The target is the heme ABC exporter ATP-binding protein CcmA, from the Terrabacteria group.

Target sequence: MHRLVLQGIGKRYGRLRALQGVEAQVESGEVLVVAGRNGSGKSTLLRIIAGLTRPSSGTVLLYENGRILPPEERRCRIGLVAVDVALYGELSAWENLAFLARVRGRPLSPMEAQQLLASVGLAGREDDLVSTYSSGMRQRLKYACALLHQPPVLLLDEPSANLDAAGAQMVERILAQQRERGLVVLATNDPREVAWGDRVIRLGEESL

Starting nanobody, numbered sequentially along the chain: EVQLVESGGGLVQAGGSLRLSCVASGITISGRTMAWYRQPPGNERDWVATIGRVATFYADSVKGRFTVSRDNAKNTLYLQMNSLEPEDTATYYCWDKKKNIWGQGTLVTVSS

Backbone model:
């Protein structure tokens, strides 16, 4: 059972306040939507939760069965899908997965990799170099990479970016499956995706 | 017709080495994802090693002892097995991922 708590998260880049005083929590079975316009700090917040960027103020806490996880253990619990997540263009899709699995210390059989790639709509394309993938195919591979270790915390930045209607249906299936395994933090400005949230926070709006 | 035919199995003492071969016909193995699996007596088929387009990958139980390779001119996949242990006793199968085709297997027995 997992609970993610954001306590007063702030982030500054020089004089730019990317985030100010963000408060939220989300538990296993729930989806937290981070809504706002492009440039409102949505991606920055997800990167802070993922441990890829240090906050300027505030704290990210991840509870596992009531215990606060230290930062190194938090990284093992998180999968991230974002447009700027790097893939190895000189490797095939399944080689990208197999390499990440080795780095995580849990080698992946080719049948497991094939099943995961099929689940994200890349059946038949597993052996193509990622440098030849369209933006939509790269987005699908990022979902496979993020789910590889079955993370209890899934972070989705613009979940339907570069995806067609079939890809959007894939995202909905992944969300449903993730509710059974853990929690989701989802950044979007699409009202249909905002409606998926059990909890919603909005960034970039003035408090009056 | 696509066929994969394994050979090179046999009886070997613990600490010994064997090289398995898998000759393919009906496909060209260059650039394909292919793997070795093994089935210990009375057990399920376990993944051993994979050769991909660019890189190779190994199960933890064989890493550092086994090497998968291919010779494209001979259309043959190899598994070099070193420092063999009794736990390596199994029927070894060659597998082509794209066609989902298996060979008939070759038996390796490692005696203590």
């Amino acid at each position: 059972m997992h609970r993610l708590v954001l306590q007063g998260i702030g982030k500054r880049y020089g004089r730019l306040r990317a985030l100010q005083g963000v408060e939220a929590q989300v538990e296993s079975g729930e989806v937290l939507v981070v809504a706002g316009r492009n440039g409102s700090g949505k991606s920055t917040l997800l990167r802070i939760i993922a441990g890829l960027t240090r906050p300027s103020s505030g704290t990210v806490l991840l509870y596992e069965n009531g215990r606060i996880l230290p930062p190194e253990e938090r990284r093992c619990r998180i999968g991230l899908v974002a447009v700027d997540v790097a893939l190895y263009g000189e490797l095939s899709a399944w080689e990208n997965l197999a390499f990440l699995a080795r780095v995580r210390g849990r080698p992946l059989s080719p049948m497991e990799a094939q099943q995961l790639l099929a689940s994200v709509g890349l059946a038949g394309r597993e052996d193509d170099l990622v440098s030849t993938y369209s933006s939509g195919m790269r987005q699908r591979l990022k979902y496979a990479c993020a789910l590889l270790h079955q993370p209890p915390v899934l972070l989705l930045d613009e979940p339907s970016a570069n995806l067609d209607a079939a890809g959007a249906q894939m995202v909905e299936r992944i969300l449903a499956q993730q509710r059974e395994r853990g929690l989701v933090v989802l950044a979007t400005n699409d009202p249909r995706e905002v409606a998926w949230g059990d909890r919603v926070i909005r960034l970039g709006e003035e408090s009056l | 017709e696509v066929q994969l035919v394994e050979s090179g199995g046999g009886l070997v003492q613990a600490g010994g080495s064997l090289r398995l071969s898998c000759v393919a016909s009906g496909i060209t193995i260059s650039g394909r994802t292919m793997a070795w699996y093994r089935q210990p007596p009375g057990n399920e088929r376990d993944w051993v090693a994979t050769i991909g387009r660019v890189a190779t990958f190994y199960a933890d139980s064989v890493k550092g002892r086994f090497t998968v390779s291919r010779d494209n001119a001979k259309n043959t996949l190899y598994l070099q097995m070193n420092s063999l242990e009794p736990e390596d006793t199994a029927t070894y199968y060659c597998w082509d991922k794209k066609k989902n085709i298996w060979g008939q297997g070759t038996l390796v027995t490692v005696s203590s």

All structures and outcomes here are computed, so each verdict reflects a predicted interface and no measured affinity.

Round 1 makes the replacement V54R in the binder's CDR2. The valine lies against target L91 and E95, and its backbone forms a hydrogen bond with E95. The score is essentially unchanged, and the starting design is kept. Arginine preserves the backbone bond and the contact with L91, and adds a hydrogen bond to the backbone of target E90. The position seems to have room for a long side chain, but the extra bond brings no evident benefit.

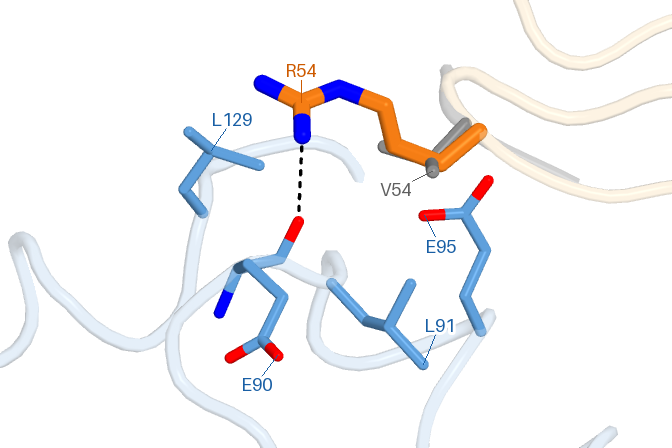
V54R is shown with target E90, L91, E95 and L129, with the old side chain in gray, the new one in orange and the target's residues in blue. In every panel, a dashed line is a polar contact in that particular model; some don't hold up in repeat predictions, and the text doesn't count them.

Round 2 tests K97N in CDR3, where the lysine rests against target Q114 and forms salt bridges with target E126 and D127. The calculation rates the two designs about equally, so the lysine stays. Asparagine gives up the salt bridges and hydrogen-bonds to Q114, while binder T33, Y37 and W95 gain contacts with target D127, M111 and Q114, respectively. These gains may offset the loss, or the salt bridges may be worth little, as is common where water competes for the charges.

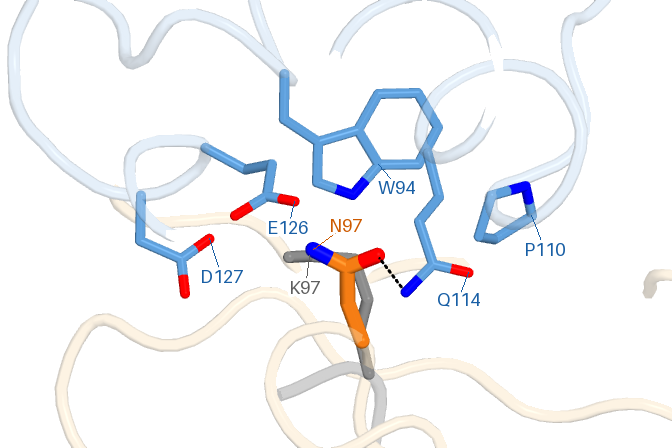
K97N is shown with target W94, P110, Q114, E126 and D127.

Round 3 introduces G52K in CDR2. The glycine only grazes W94 and E95, on a helix of the target. The variant is far inferior by the score and is discarded. The model cannot place it reliably on the target, so there are no new contacts to read. Although lysine could in principle pair with E95, there is probably too little space for it where the loop approaches the helix.

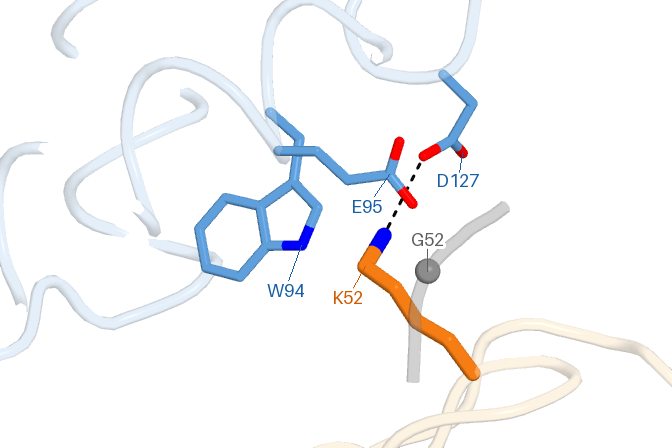
G52K is shown with target W94, E95 and D127.

Round 4 tries W95I in CDR3. This binder tryptophan lies against the helical target residues P110 and M111. The calculation strongly disfavors the replacement, which is dropped, and it yields no dependable binding geometry. Isoleucine is also hydrophobic, but it is smaller and branched, and it probably cannot cover the proline and methionine as a broad, flat ring does.

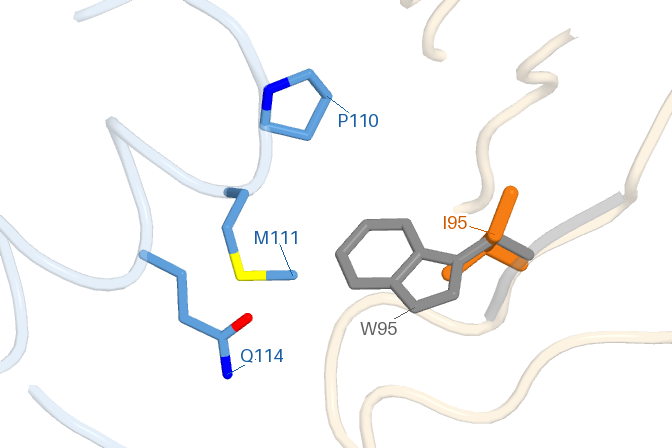
W95I is shown with target P110, M111 and Q114.

Round 5 returns to the binder glycine that skims target W94 and E95, this time with G52I. By the model, the variant is much less likely to bind, and the starting design stands. Again no trustworthy complex emerges. Since a charged, flexible side chain and a nonpolar, branched one fare alike, the likely problem is bulk, or the loss of a backbone conformation that glycine permits.

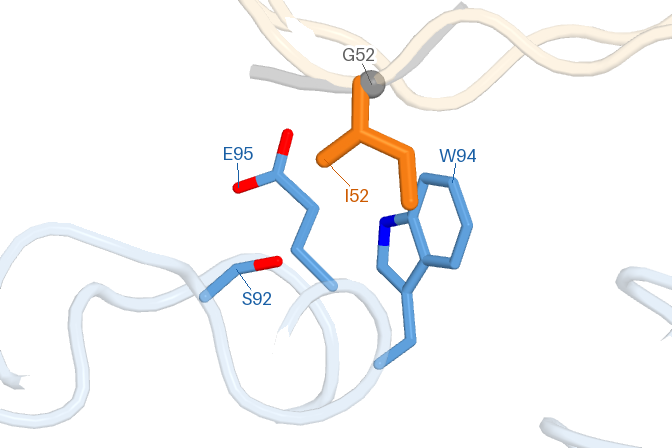
G52I, laid onto the earlier design's pose, is shown with target S92, W94 and E95.

Round 6 combines T56A + K97L. In CDR2, T56 makes only a glancing contact with target R102, while in CDR3, K97 touches target Q114 and pairs with target E126 and D127. The modelled interface improves, and the variant becomes the best design so far, with both replacements carried forward. The alanine has no persistent contact with the target, and the leucine lies against E126. Nonpolar contact may serve position 97 at least as well as charge does, but neither replacement is tested alone, so the credit cannot be divided.

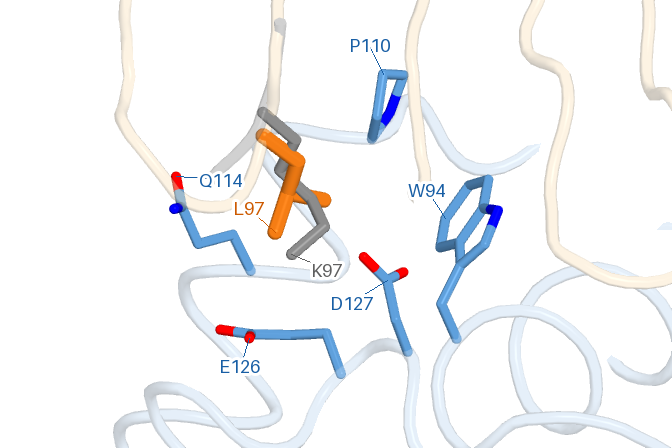
K97L is shown with target W94, P110, Q114, E126 and D127.

Round 7 makes F57V in CDR2. The phenylalanine spreads across target W94, E95, A98 and F99. The result is inferior by the score, and the replacement is not kept. Valine retains only the contact with W94. It probably loses because it covers less of the target's surface and offers no new interaction in return.

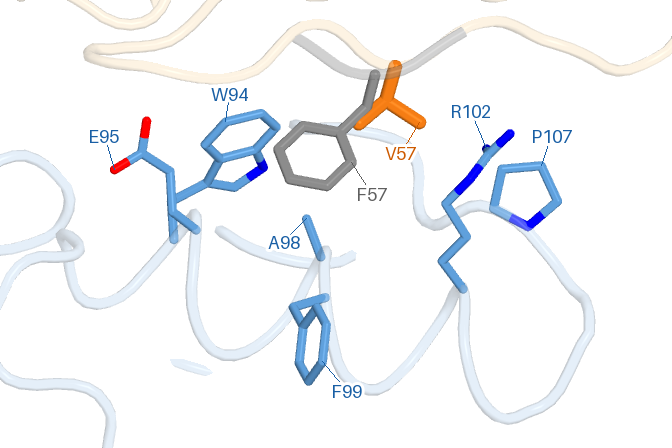
F57V is shown with target W94, E95, A98, F99, R102 and P107.

Round 8 pairs R32L + T50R. R32, in CDR1, has no lasting contact with the target, whereas T50, in CDR2, sits against both target W94 and P110. The pair is heavily disfavored by the calculation and is set aside. No reliable arrangement of the two proteins is found. A long, charged arginine could well crowd the nonpolar site that threonine occupies, though an effect of R32L on the shape of CDR1 cannot be excluded.

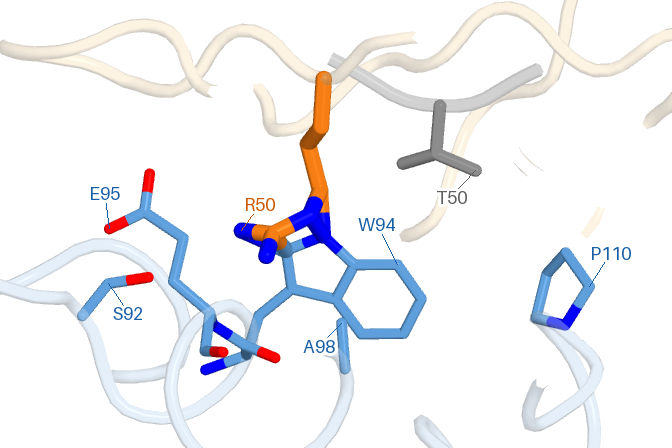
T50R is shown with target S92, W94, E95, A98 and P110.

Round 9 tests A35I in CDR1, where the alanine just reaches target P110. The modelled interface deteriorates sharply, so the alanine is retained. Isoleucine does make fuller contact with P110, and binder F57 now touches target R102. However, binder Y37 loses its contacts with target P110 and M111, and binder T50 loses P110. The larger side chain appears to act as a wedge, gaining a contact of its own while holding its neighbors off the target.

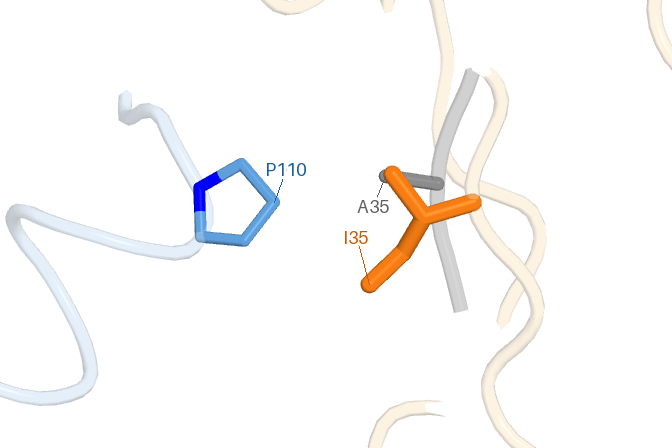
A35I is shown with target P110.

Round 10 introduces T33Y in CDR1. The threonine touches target W94 and hydrogen-bonds to D127, in a target loop. The variant is much less likely to bind, by the model, and is abandoned. Its position on the target is too uncertain to interpret. Tyrosine keeps a hydroxyl but carries it at the far end of a large ring, so it probably cannot fit beside W94 and make the same bond.

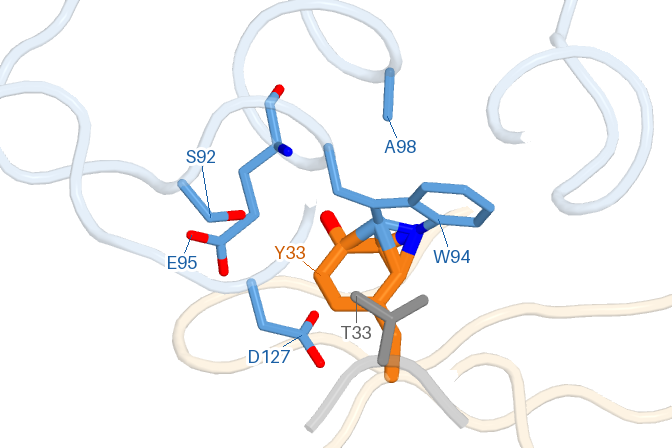
T33Y is shown with target S92, W94, E95, A98 and D127.

Round 11 changes CDR3 with W95L + L97E. Binder W95 covers target P110 and M111, and binder L97 lies against target E126. The score marks this variant as far inferior, and neither replacement is adopted. The model gives no credible complex. Leucine removes the aromatic ring, as isoleucine did in round 4, and glutamate brings a negative charge toward the acidic target E126 and D127. Either could account for the result.

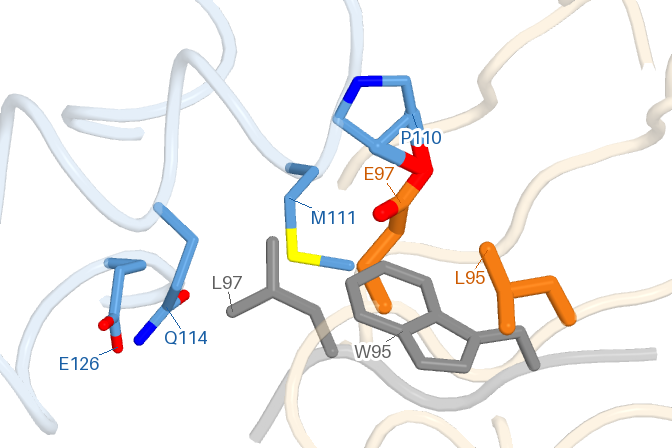
W95L + L97E is shown with target P110, M111, Q114 and E126.

Round 12 makes F57D, exchanging the CDR2 ring that contacts target W94, E95, A98 and F99 for a short acid. The calculation strongly favors it, and it joins T56A + K97L in the best design so far. Aspartate touches target W94 and R102 and forms a salt bridge with R102. The backbone of binder Y58 also bonds to R102, binder Y37 bonds to the backbone of target M111, and binder A55 settles against target E95, although binder V54 loses target L91. Valine also shrank this side chain and did poorly, so the gain probably comes from pairing a negative charge with the arginine.

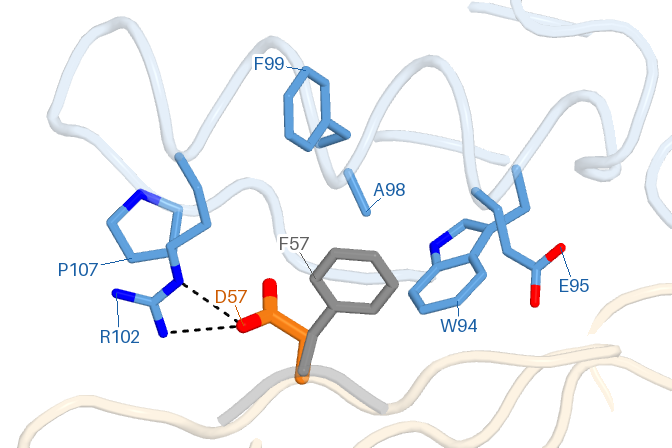
F57D is shown with target W94, E95, A98, F99, R102 and P107.

Round 13 tries V54A + L97R. At this stage binder V54 bonds through its backbone to target E95, and binder L97 touches target P110, Q114 and E126, with a backbone hydrogen bond to Q114. The modelled interface deteriorates greatly, and the pair is rejected. Alanine keeps the backbone bond, while arginine hydrogen-bonds to Q114 and forms salt bridges with target E126 and D127. Position 97 no longer touches P110, however, and binder Y37 loses its bond to target M111, binder D57 its contact with target W94, and binder W95 its contact with Q114. Accommodating the arginine may shift the binder, though V54A could also contribute. New salt bridges evidently do not guarantee a better prediction.

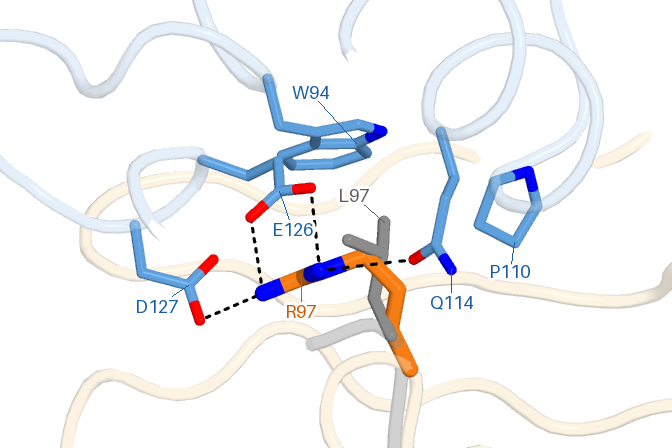
L97R is shown with target W94, P110, Q114, E126 and D127.

Round 14 combines T33E + V54Y. Binder T33 lies against target W94 and bonds to target D127 through both side chain and backbone, while binder V54 has its backbone bond to target E95. By the model, binding becomes far less likely, and the best design so far is unchanged. No well-defined complex is predicted. Glutamate is longer than threonine and would be expected to repel D127. Position 54 accepted a large arginine earlier, which makes T33E the likelier cause, but the pair does not settle the matter.

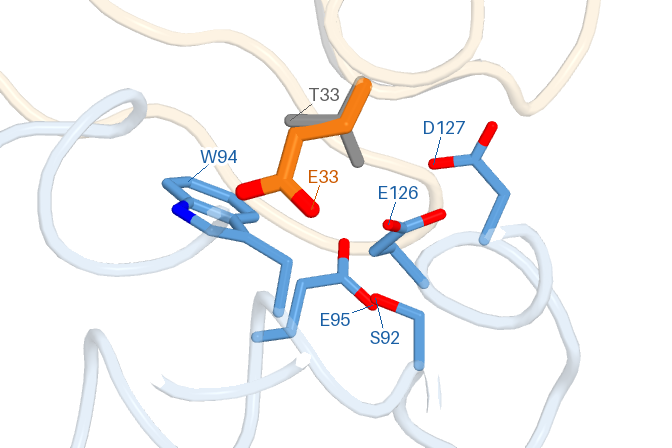
T33E, laid onto the earlier design's pose, is shown with target S92, W94, E95, E126 and D127.

Round 15 tests A55I in CDR2. The alanine touches target E95 and hydrogen-bonds to it through the backbone. The variant is superior by the score and becomes the best design so far. Isoleucine keeps both interactions and extends to L91, in a target loop. Binder V54 regains L91 and binder L97 reaches target W94, while binder W95 loses target Q114. In contrast to position 35, this site seems to have spare room, so the added bulk can meet a nonpolar partner without disturbing the backbone bond.

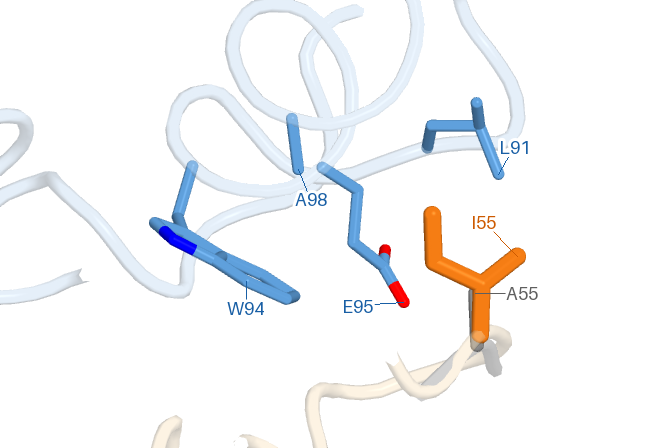
A55I is shown with target L91, W94, E95 and A98.

Round 16 makes D57T in CDR2, where the aspartate rests against target R102 and forms a salt bridge with it. The calculation disfavors the replacement, so aspartate remains. Threonine only brushes target W94 and A98. Binder W47 and D60 gain contacts with target L108 and P107, respectively, but binder Y37 loses its bond to target M111, and binder L97 loses target W94 and P110. Like valine, threonine appears to supply neither the coverage of phenylalanine nor the charge of aspartate.

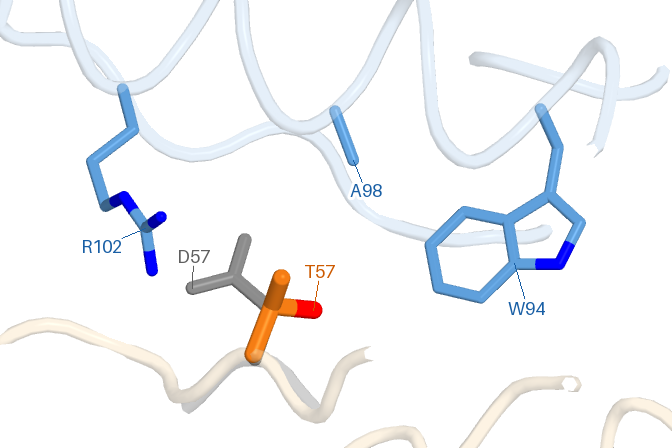
D57T is shown with target W94, A98 and R102.

The overall best design comes from round 15 and carries A55I + T56A + F57D + K97L. It is far superior to the starting nanobody by the score, and its interface is predicted with confidence.

Final sequence: EVQLVESGGGLVQAGGSLRLSCVASGITISGRTMAWYRQPPGNERDWVATIGRVIADYADSVKGRFTVSRDNAKNTLYLQMNSLEPEDTATYYCWDLKKNIWGQGTLVTVSS

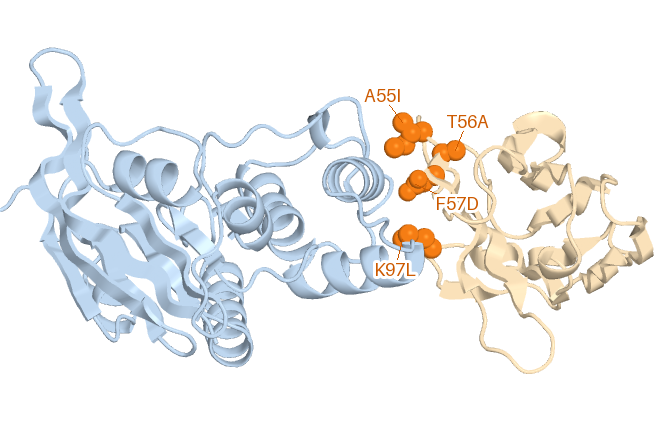
The whole final complex is shown with the target in pale blue, the binder in pale orange and the side chains that differ from the start as orange spheres.

On this target, the predictions favor a binder that fits closely over the nonpolar surface of W94, P110 and M111. Binder T33 and T50 meet the target tryptophan, while binder Y37, W47, W95 and W102 supply aromatic rings around the target proline and methionine. Binder position 95 appears to need its large ring, and positions 35 and 52 appear to need their small alanine and glycine. Threonine is favored at binder position 33, where it can also bond to target D127, and is the safer choice at position 50.

Around that core, the predictions favor an acid at binder position 57 to pair with target R102, which binder D60 also engages in the final model. The backbone of binder residues 53 to 55 holds target E95, and a larger hydrophobic side chain at position 55 adds contact with target L91. Leucine at binder position 97 belongs to the favored combination, although it entered together with A56, and no variant shows a benefit from pairing this position with the target's acids.

The predictions argue against bulk at binder positions 33, 35 and 52, an aliphatic substitute for binder W95, and a small neutral residue at binder position 57. With less certainty, because these came in paired replacements, they also argue against arginine at binder positions 50 and 97 and against acids facing target E126 and D127.